# Nanobody swaps against a Burkholderiales transcriptional regulator

A lone glutamate was the only acidic residue at the site studied on this Burkholderiales transcriptional regulator. Around it lay a mostly helical surface rich in leucine and valine, with tyrosines, arginines and histidines mixed in. All structures and binding effects here were computed, and no binder was made or tested.

Target sequence: MTHPPIPEDLRRFVLTSVPSVPFLEALLLLRADPTQQWESAMLASRLYIRERVAGQLLSDLCKAGIAQPCDPPAAHCYRYEPVSEALRERIDRLADLYGRHLVEVTHLIHSSLERQAQQFADAFRLRKDE

Starting nanobody: QVQLVESGGGLVQAGASLRLSCAASGSSAGDNIILAGWYRQAPGKQRELVAAISISYGATNYADSVKGRFTISRDRAKNMVYLQMNSLKPEDTAVYYCNFIFDENLRLVYSWGQGTQVTVSS

Predicted complex (target, then binder):
Amino acid sequence: MTHPPIPEDLRRFVLTSVPSVPFLEALLLLRADPTQQWESAMLASRLYIRERVAGQLLSDLCKAGIAQPCDPPAAHCYRYEPVSEALRERIDRLADLYGRHLVEVTHLIHSSLERQAQQFADAFRLRKDE
Amino acid sequence: QVQLVESGGGLVQAGASLRLSCAASGSSAGDNIILAGWYRQAPGKQRELVAAISISYGATNYADSVKGRFTISRDRAKNMVYLQMNSLKPEDTAVYYCNFIFDENLRLVYSWGQGTQVTVSS
């Protein structure tokens, strides 16, 4: 049985912006409760990972524009707030895709050849003359 | 190294229930499992995904043919994955394989069980 293809824009989003399954699952946890304020220990407990790893995931989500510091700000506290509606919509579509095609998305995240090809394609646009 | 053992298969009448279990063992079995799943293969057919679950997050995915009848679950403390199969049909007759997917140094590593036979008679 063939699975539906992953839409090209979501494939590119995963290959450029979703570095690992723990990153994606942290993202999805925060998205599920946008008003919940997450600190490293809480995320670590929920995902069964070490606290230092959870702290790095929260920081990376923030750098990616997916999470924002808590309001009021506190050290190592973040909540779901994508920086743009376009990003929010892509995340919503990815969440649906993950829930329908769990194995396929996991494979894509770990596809080293496809990541290398995407990185090359993005870099290639800077070359005009041959 | 991780080894998987399935159990709970057998011969049942249509409409019955079975519960499959998959136990993972080995020194690293619990630390880096990211997905588990149940696959099945009937004679002359390709292996197909029945159900999958993300170990940490708990997201689940089912084949359309089993939605509403089968439930995948896990016990993280015991490194166990289960498939509750209700309202079994003759079309569910197959060898059922469990699968664990591990992240080893940013590489996916697959571990498969030997399979357990499920036979559903009308």
């Amino acid at each position: 049985m063939t699975h539906p293809p992953i839409p090209e824009d979501l494939r590119r989003f995963v290959l450029t912006s979703v570095p690992s399954v723990p990153f994606l699952e942290a993202l999805l946890l925060l998205r599920a409760d946008p008003t919940q304020q997450w600190e490293s220990a809480m995320l670590a407990s929920r995902l069964y990972i070490r606290e230092r790893v959870a702290g790095q995931l929260l920081s990376d989500l923030c750098k990616a524009g997916i999470a924002q510091p808590c309001d009021p700000p506190a050290a190592h506290c973040y909540r779901y707030e994508p920086v743009s509606e376009a990003l929010r919509e892509r995340i919503d579509r990815l969440a649906d895709l993950y829930g329908r095609h769990l194995v396929e998305v996991t494979h894509l995240i770990h596809s080293s050849l496809e990541r290398q090809a995407q990185q090359f394609a993005d870099a290639f646009r800077l070359r005009k003359d041959e | 190294q991780v080894q998987l053992v399935e159990s709970g298969g057998g011969l049942v009448q249509a409409g019955a229930s079975l519960r499959l279990s998959c136990a993972a063992s080995g020194s690293s079995a619990g630390d880096n499992i990211i997905l588990a799943g149940w696959y099945r293969q009937a004679p002359g057919k390709q292996r197909e995904l029945v159900a999958a679950i993300s170990i940490s997050y708990g997201a689940t995915n089912y084949a359309d043919s089993v939605k509403g009848r089968f439930t995948i679950s896990r016990d993280r403390a015991k490194n166990m994955v289960y498939l509750q199969m209700n309202s079994l049909k003759p079309e569910d007759t197959a060898v059922y394989y469990c699968n664990f997917i591990f992240d080893e140094n940013l590489r996916l590593v697959y571990s498969w069980g030997q399979g357990t036979q499920v036979t559903v008679s009308s």

Residues were numbered sequentially along each chain, without an antibody numbering scheme. Every swap was made in the binder, and each variant was compared with the parent sequence, meaning the best design up to that point.

## S54R

The binder's Ser54, in CDR2, hydrogen-bonded to the target's Glu25 and rested against its Leu102. S54R was predicted to be a much poorer binder than the parent sequence. No reliable pose emerged. Arginine can pair with glutamate, but its long side chain probably did not fit where serine had sat.

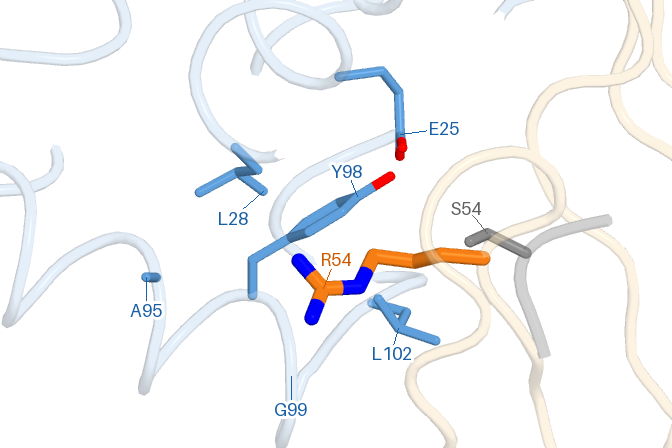
S54R near the target's Glu25, Tyr98 and Leu102, with the old side chain gray, the new one orange and target residues blue. Only one of the repeated predictions is pictured each time, with dashes for its possible hydrogen bonds; the discussion ignores those that don't recur across predictions.

## A52Y, A59L and I101M

In CDR2, Ala52 grazed the target's Leu102 and Val103, and Ala59 its Tyr98 and Leu102. Ile101 in CDR3 brushed target His107. Against the parent sequence, A52Y with A59L and I101M lost heavily on predicted binding.

Tyr52 now pressed on Val103, Leu59 lay against Tyr98, Gly99 and Leu102, and Met101 stayed peripheral. The binder's Leu106 also reached target Leu113. This added packing did not explain the loss.

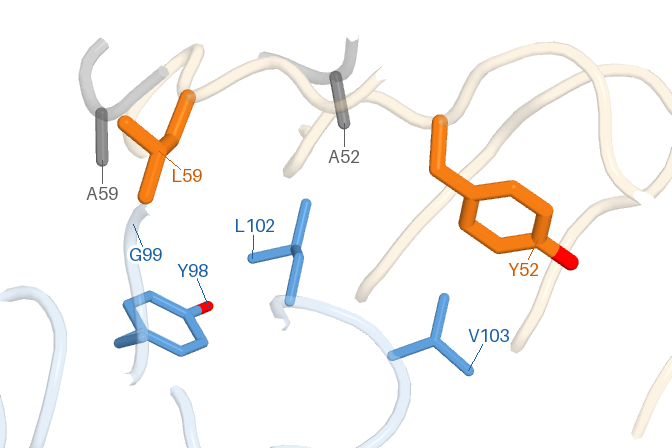
A59L and A52Y beside the target's Tyr98, Gly99, Leu102 and Val103.

## L35P, S54E and S56Q

Leu35 in CDR1 sat against the target's Leu102, Val103 and Thr106. In CDR2, Ser54 bonded to target Glu25, while Ser56 touched target Leu47 and hydrogen-bonded to its backbone. The L35P, S54E, S56Q form was modelled as gripping far less tightly.

Its placement was uncertain. Glu54 may have repelled Glu25, and proline may have distorted CDR1, but the effects could not be separated.

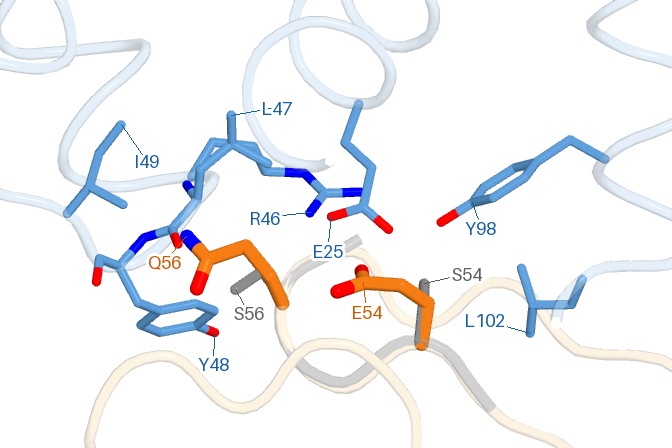
S56Q and S54E laid onto the parent's pose, near the target's Glu25, Leu47 and Leu102.

## S56G, E104R and L106G

Ser56 bonded to the backbone of target Leu47. In CDR3, Glu104 had no steady contact and Leu106 skimmed target His110. Modelled in complex with the target, the S56G, E104R, L106G variant seemed a stronger binder, and it became the parent sequence.

The backbone of Gly56 hydrogen-bonded to the target's Glu25 and Arg46, and that of Gly106 to His110. The binder's Tyr57 gained a backbone bond to Glu25, its Asn61 stopped leaning on target Arg100, and Arg104 made no steady contact. Glycine may have let both loops bring their backbones closer, though no swap was isolated here.

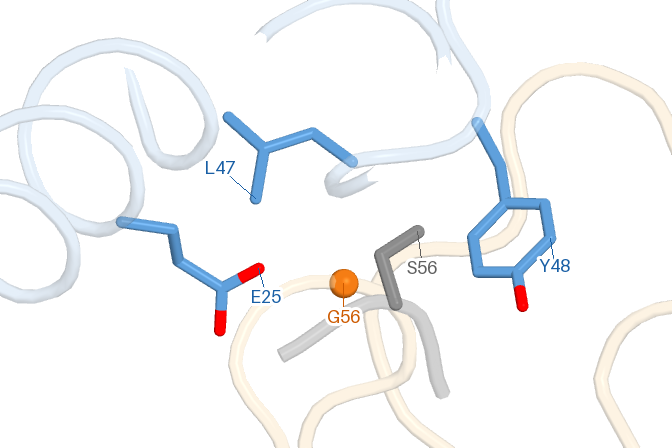
S56G next to the target's Glu25, Leu47 and Tyr48.

## A52K, I55F and A59K

Within CDR2, Ala52 lightly touched the target's Leu102 and Val103, Ile55 had no lasting contact, and Ala59 lay against target Tyr98. Predicted affinity following A52K, I55F and A59K turned out much lower.

The complex could not be modelled with confidence. Long, charged lysines plausibly suited this largely nonpolar patch poorly, although Phe55 might also have disturbed the loop.

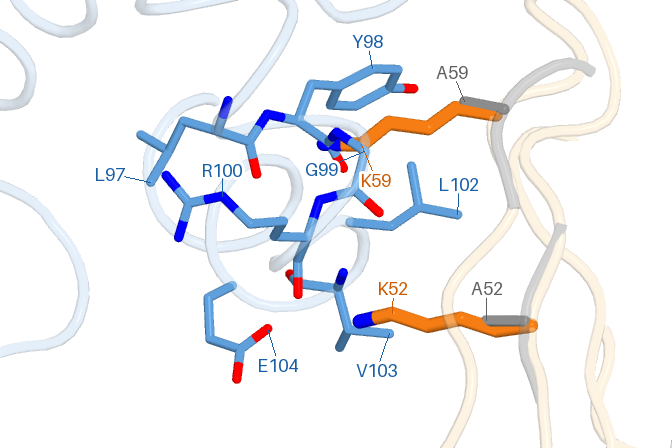
A59K and A52K laid onto the parent's pose, near the target's Tyr98, Arg100, Leu102 and Val103.

## L35K, I55L and Y57G

Leu35 covered the target's Leu102, Val103 and Thr106, while Ile55 held no steady contact. Tyr57 in CDR2 lay across the target's Glu25, Leu28 and Leu29. Together, L35K, I55L and Y57G made a far poorer binder than the parent sequence in the prediction.

No dependable pose was found. Putting a charge at one hydrophobic contact and removing the ring from another could each have been costly.

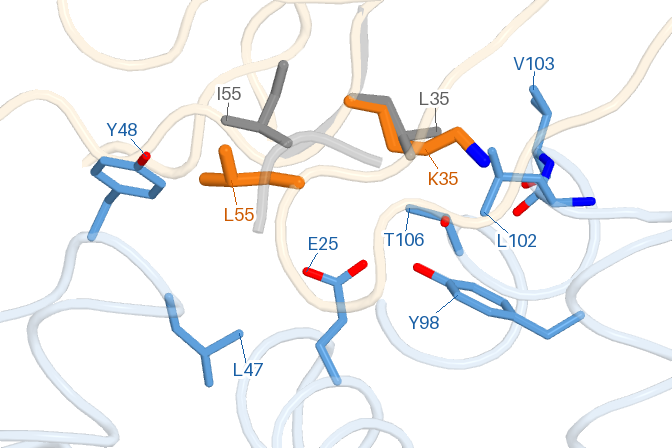
L35K and I55L laid onto the parent's pose, with the target's Leu47, Leu102, Val103 and Thr106.

## L35T, G58A and A59G

Leu35 rested on the target's Leu102, Val103 and Thr106. In CDR2, Gly58 brushed target Glu25 and Ala59 met target Tyr98. Against the parent sequence, L35T with G58A and A59G was expected to lose by a wide margin.

The binder's position was unresolved. Shorter, more polar threonine may have covered its patch poorly, and moving a glycine may have reshaped CDR2.

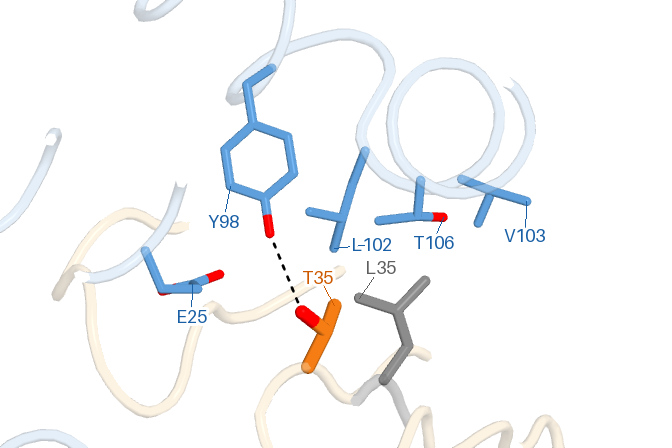
L35T among the target's Leu102, Val103 and Thr106.

## L35M, G56S and G106L

Leu35 contacted the target's Leu102, Val103 and Thr106. Backbone bonds joined Gly56 to the target's Glu25 and Arg46, and Gly106 to its His110. The L35M, G56S, G106L form was predicted to grip less tightly.

Met35 kept leucine's partners. Ser56 returned to target Leu47, Leu106 only skimmed His110 and nearby residues, and the binder's Leu108 lost target Thr106. The vanished glycine backbone bonds seemed a likelier cause than the methionine.

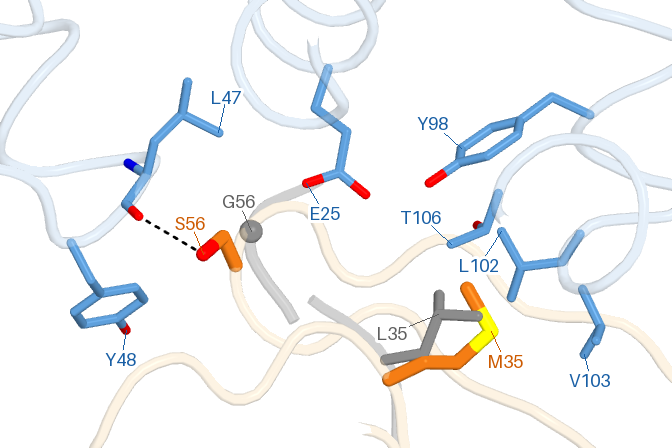
L35M and G56S with the target's Glu25, Leu47, Leu102, Val103 and Thr106.

## T60I

Thr60 in CDR2 made only glancing contact with the target's Gly99 and Leu102. In the modelled complex, the T60I variant seemed about the same as a binder, and the parent sequence was retained. Ile60 merely grazed Gly99, so this edge position apparently offered little for a more hydrophobic side chain to cover.

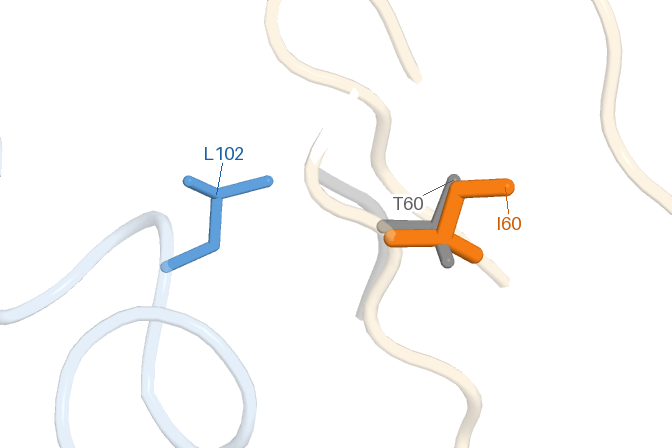
T60I near the target's Leu102.

## G106T

The binder's Gly106 hydrogen-bonded through its backbone to target His110. Computed affinity following G106T turned out lower.

Thr106 lacked that bond and just brushed target Leu113, while the binder's Leu108 again lost the target's Thr106. This single swap supported glycine here, perhaps because the loop needed a shape or close approach that side chains hindered.

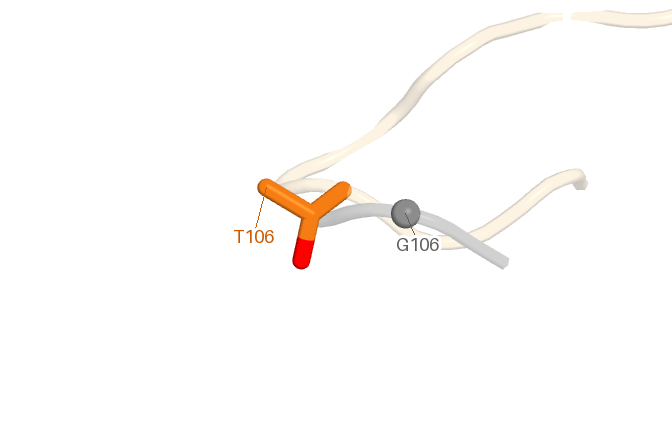
G106T with the old binder laid onto the new pose and no target residue close enough to be drawn.

## S54F, Y57F and A59L

Ser54 bonded to target Glu25 and nestled against the target's Tyr98 and Leu102. Tyr57 spanned Glu25, Leu28 and Leu29, and Ala59 touched Tyr98. With S54F, Y57F and A59L, the binder was predicted to be much poorer than the parent sequence.

It had no trustworthy pose. Phe54 could not supply serine's hydrogen bond and may have crowded the site, as may Leu59. Whether tyrosine's hydroxyl mattered remained open.

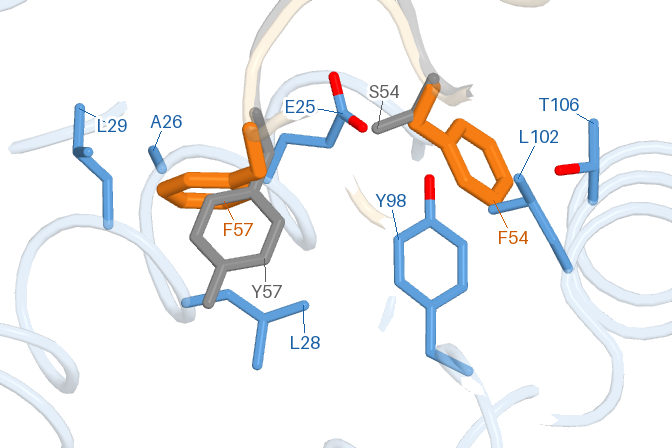
Y57F and S54F laid onto the parent's pose, near the target's Glu25, Leu28, Leu29 and Leu102.

## Y57S, N61L and L108M

Tyr57 covered the target's Glu25, Leu28 and Leu29, and Asn61 in CDR2 bonded to the backbone of its Arg100. Leu108 in CDR3 lay against the target's Thr106, His107 and His110. Against the parent sequence, Y57S with N61L and L108M fell far behind on predicted binding.

The model gave no credible arrangement. Losing the ring at 57 and the hydrogen-bonding amide at 61 were both plausible causes, and Met108 could not be judged separately.

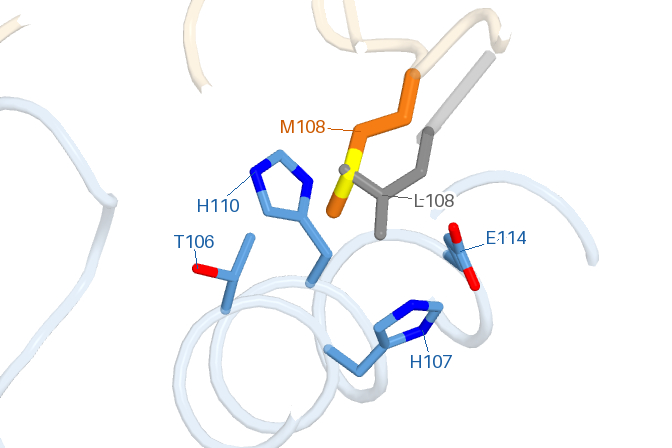
L108M laid onto the parent's pose, beside the target's Thr106, His107 and His110.

## S54Q, Y57E and T60V

Ser54 and the backbone of Tyr57 both bonded to target Glu25, with the tyrosine ring against the target's Leu28 and Leu29. Thr60 skimmed its Gly99 and Leu102. The S54Q, Y57E, T60V form was computed to hold the target far less tightly.

Its docking was unreliable. Glu57 would have brought negative charge near Glu25 and the leucines, and glutamine may have been too long for position 54.

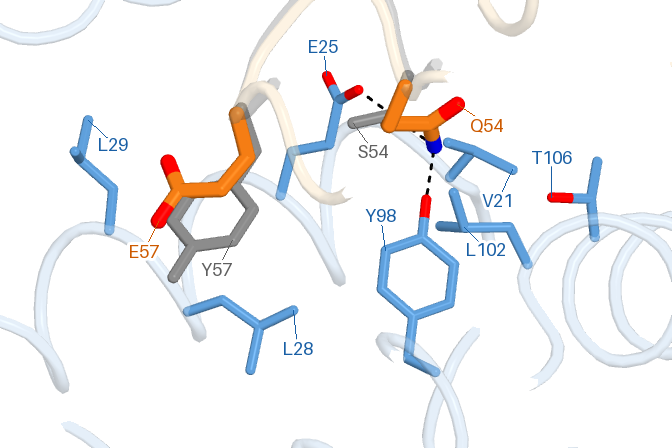
Y57E and S54Q around the target's Glu25, Leu28, Leu29 and Leu102.

## N32E, I33F and I101S

Asn32 and Ile33 in CDR1 and Ile101 in CDR3 had no steady contact with the target. Modelled in the complex, the N32E, I33F, I101S variant appeared to be a stronger binder, and it became the parent sequence.

Glu32 grazed target Ile49, while Phe33 and Ser101 still had no stable partner. Gly56 lost its bond to target Glu25, and Leu108 lost the target's Thr106 and His107. These contacts did not account for the gain, which may have come from loop shape.

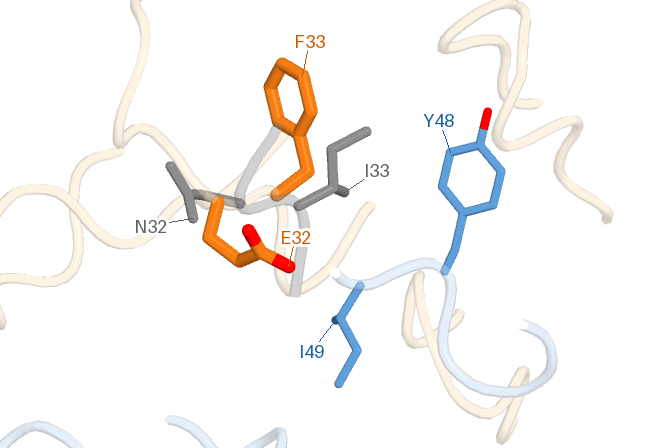
N32E and I33F near the target's Tyr48 and Ile49.

## Y110D

The binder's Tyr110, in CDR3, lay against target His107 and hydrogen-bonded to it. Predicted affinity following Y110D turned out higher, and the swap was carried forward.

Asp110 made no steady contact, but the binder's Leu108 regained His107. Removing the ring may have let the leucine settle against that histidine, although the contacts alone did not establish why the exchange was favorable.

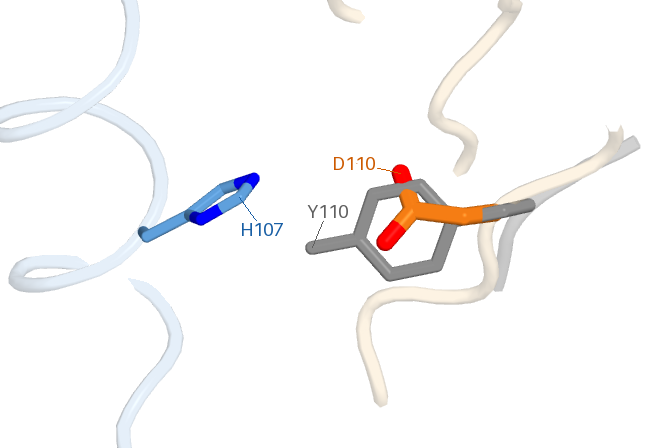
Y110D beside the target's His107.

## L35D

Leu35 still sat on the target's Leu102, Val103 and Thr106. L35D was expected to be a far poorer binder than the parent sequence, and no convincing pose remained. As a single swap, it pointed directly to this position. A short carboxylate probably could neither cover the nonpolar patch nor shed its water cheaply there.

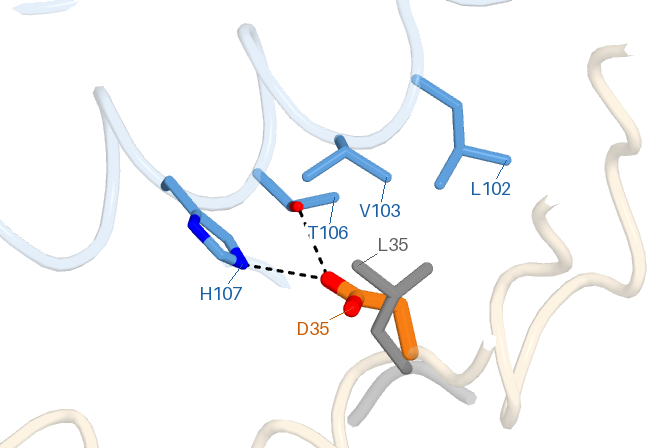
L35D with the target's Leu102, Val103, Thr106 and His107.

## I34T, S54G and Y57G

Ile34 in CDR1 touched target Val21. Ser54 bonded to target Glu25, and Tyr57 engaged Glu25, Leu28 and Leu29. Against the parent sequence, I34T with S54G and Y57G lost badly on modelled binding.

Thr34 kept Val21, but Gly54 only brushed its neighbors and Gly57 had no steady contact. The framework's Arg76 lost a bond to the backbone of target Arg46, and Leu108 lost target His107. Stripping the CDR2 side chains around Glu25 seemed the likeliest cause.

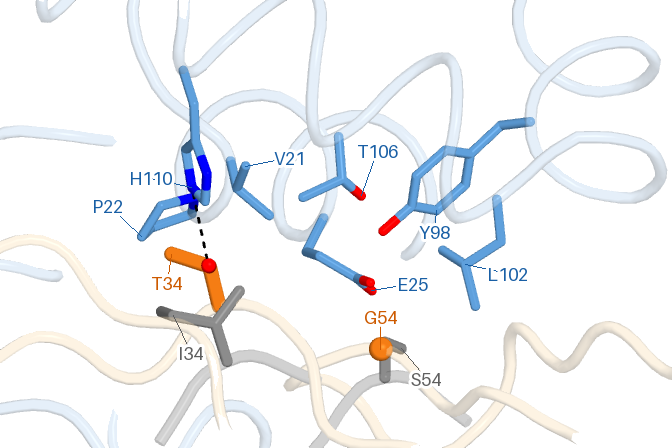
I34T and S54G near the target's Val21, Glu25, Tyr98 and Leu102.

## L35Y

Leu35 lay against the target's Leu102, Val103 and Thr106. The L35Y form was predicted to grip about as tightly, and the parent sequence was kept.

Tyr35 retained Val103 and Thr106, gave up Leu102 and hydrogen-bonded to target His107. The binder's Leu108 also regained target Thr106. The ring apparently supplied enough nonpolar surface, with the new contacts offsetting the lost one.

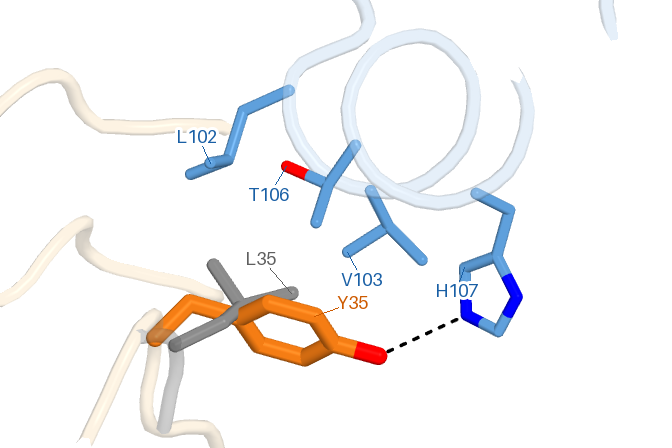
L35Y among the target's Leu102, Val103, Thr106 and His107.

## The best design and what the target favored

The best design was the Y110D variant, carrying N32E, I33F, S56G, I101S, E104R, L106G and Y110D. It was predicted to bind far better than the starting nanobody, with a confidently modelled interface.

Final nanobody: QVQLVESGGGLVQAGASLRLSCAASGSSAGDEFILAGWYRQAPGKQRELVAAISIGYGATNYADSVKGRFTISRDRAKNMVYLQMNSLKPEDTAVYYCNFSFDRNGRLVDSWGQGTQVTVSS

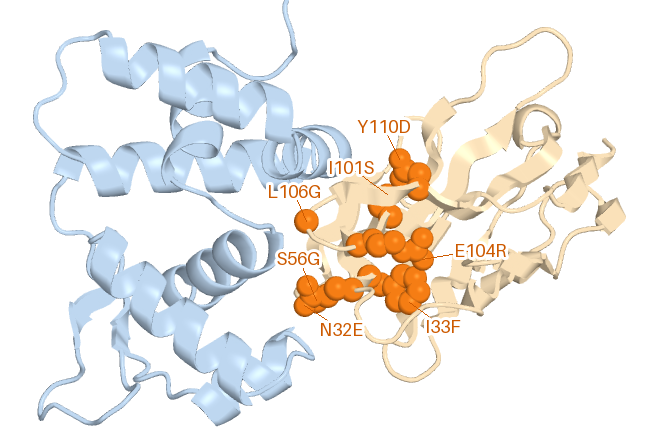
The whole final complex, with the target pale blue, the binder pale orange and side chains that differ from the start as orange spheres.

The predictions favored a large, uncharged side chain at binder position 35, over the target's Leu102, Val103 and Thr106. Leucine and tyrosine served about equally. At target Glu25, they favored a small hydrogen-bonding serine at 54, beside Tyr57 with its backbone bond to Glu25 and its ring against Leu28 and Leu29. Every variant that changed Tyr57 scored far lower, though always with other swaps present.

Around this core, the binder's Ile34 met target Val21, Ala59 met Tyr98, and Leu108 met His107 and His110. Asn61 and Arg76 bonded to the backbones of the target's Arg100 and Arg46, respectively. None of these positions was varied alone.

The predictions also favored glycine at binder position 106, aspartate over tyrosine at 110 and, less certainly, glycine at 56, while position 60 tolerated isoleucine. They argued against charge at 35, long side chains at 54 and removal of the ring at 57. On evidence from combined swaps only, they also disfavored bulk at 52 and 59.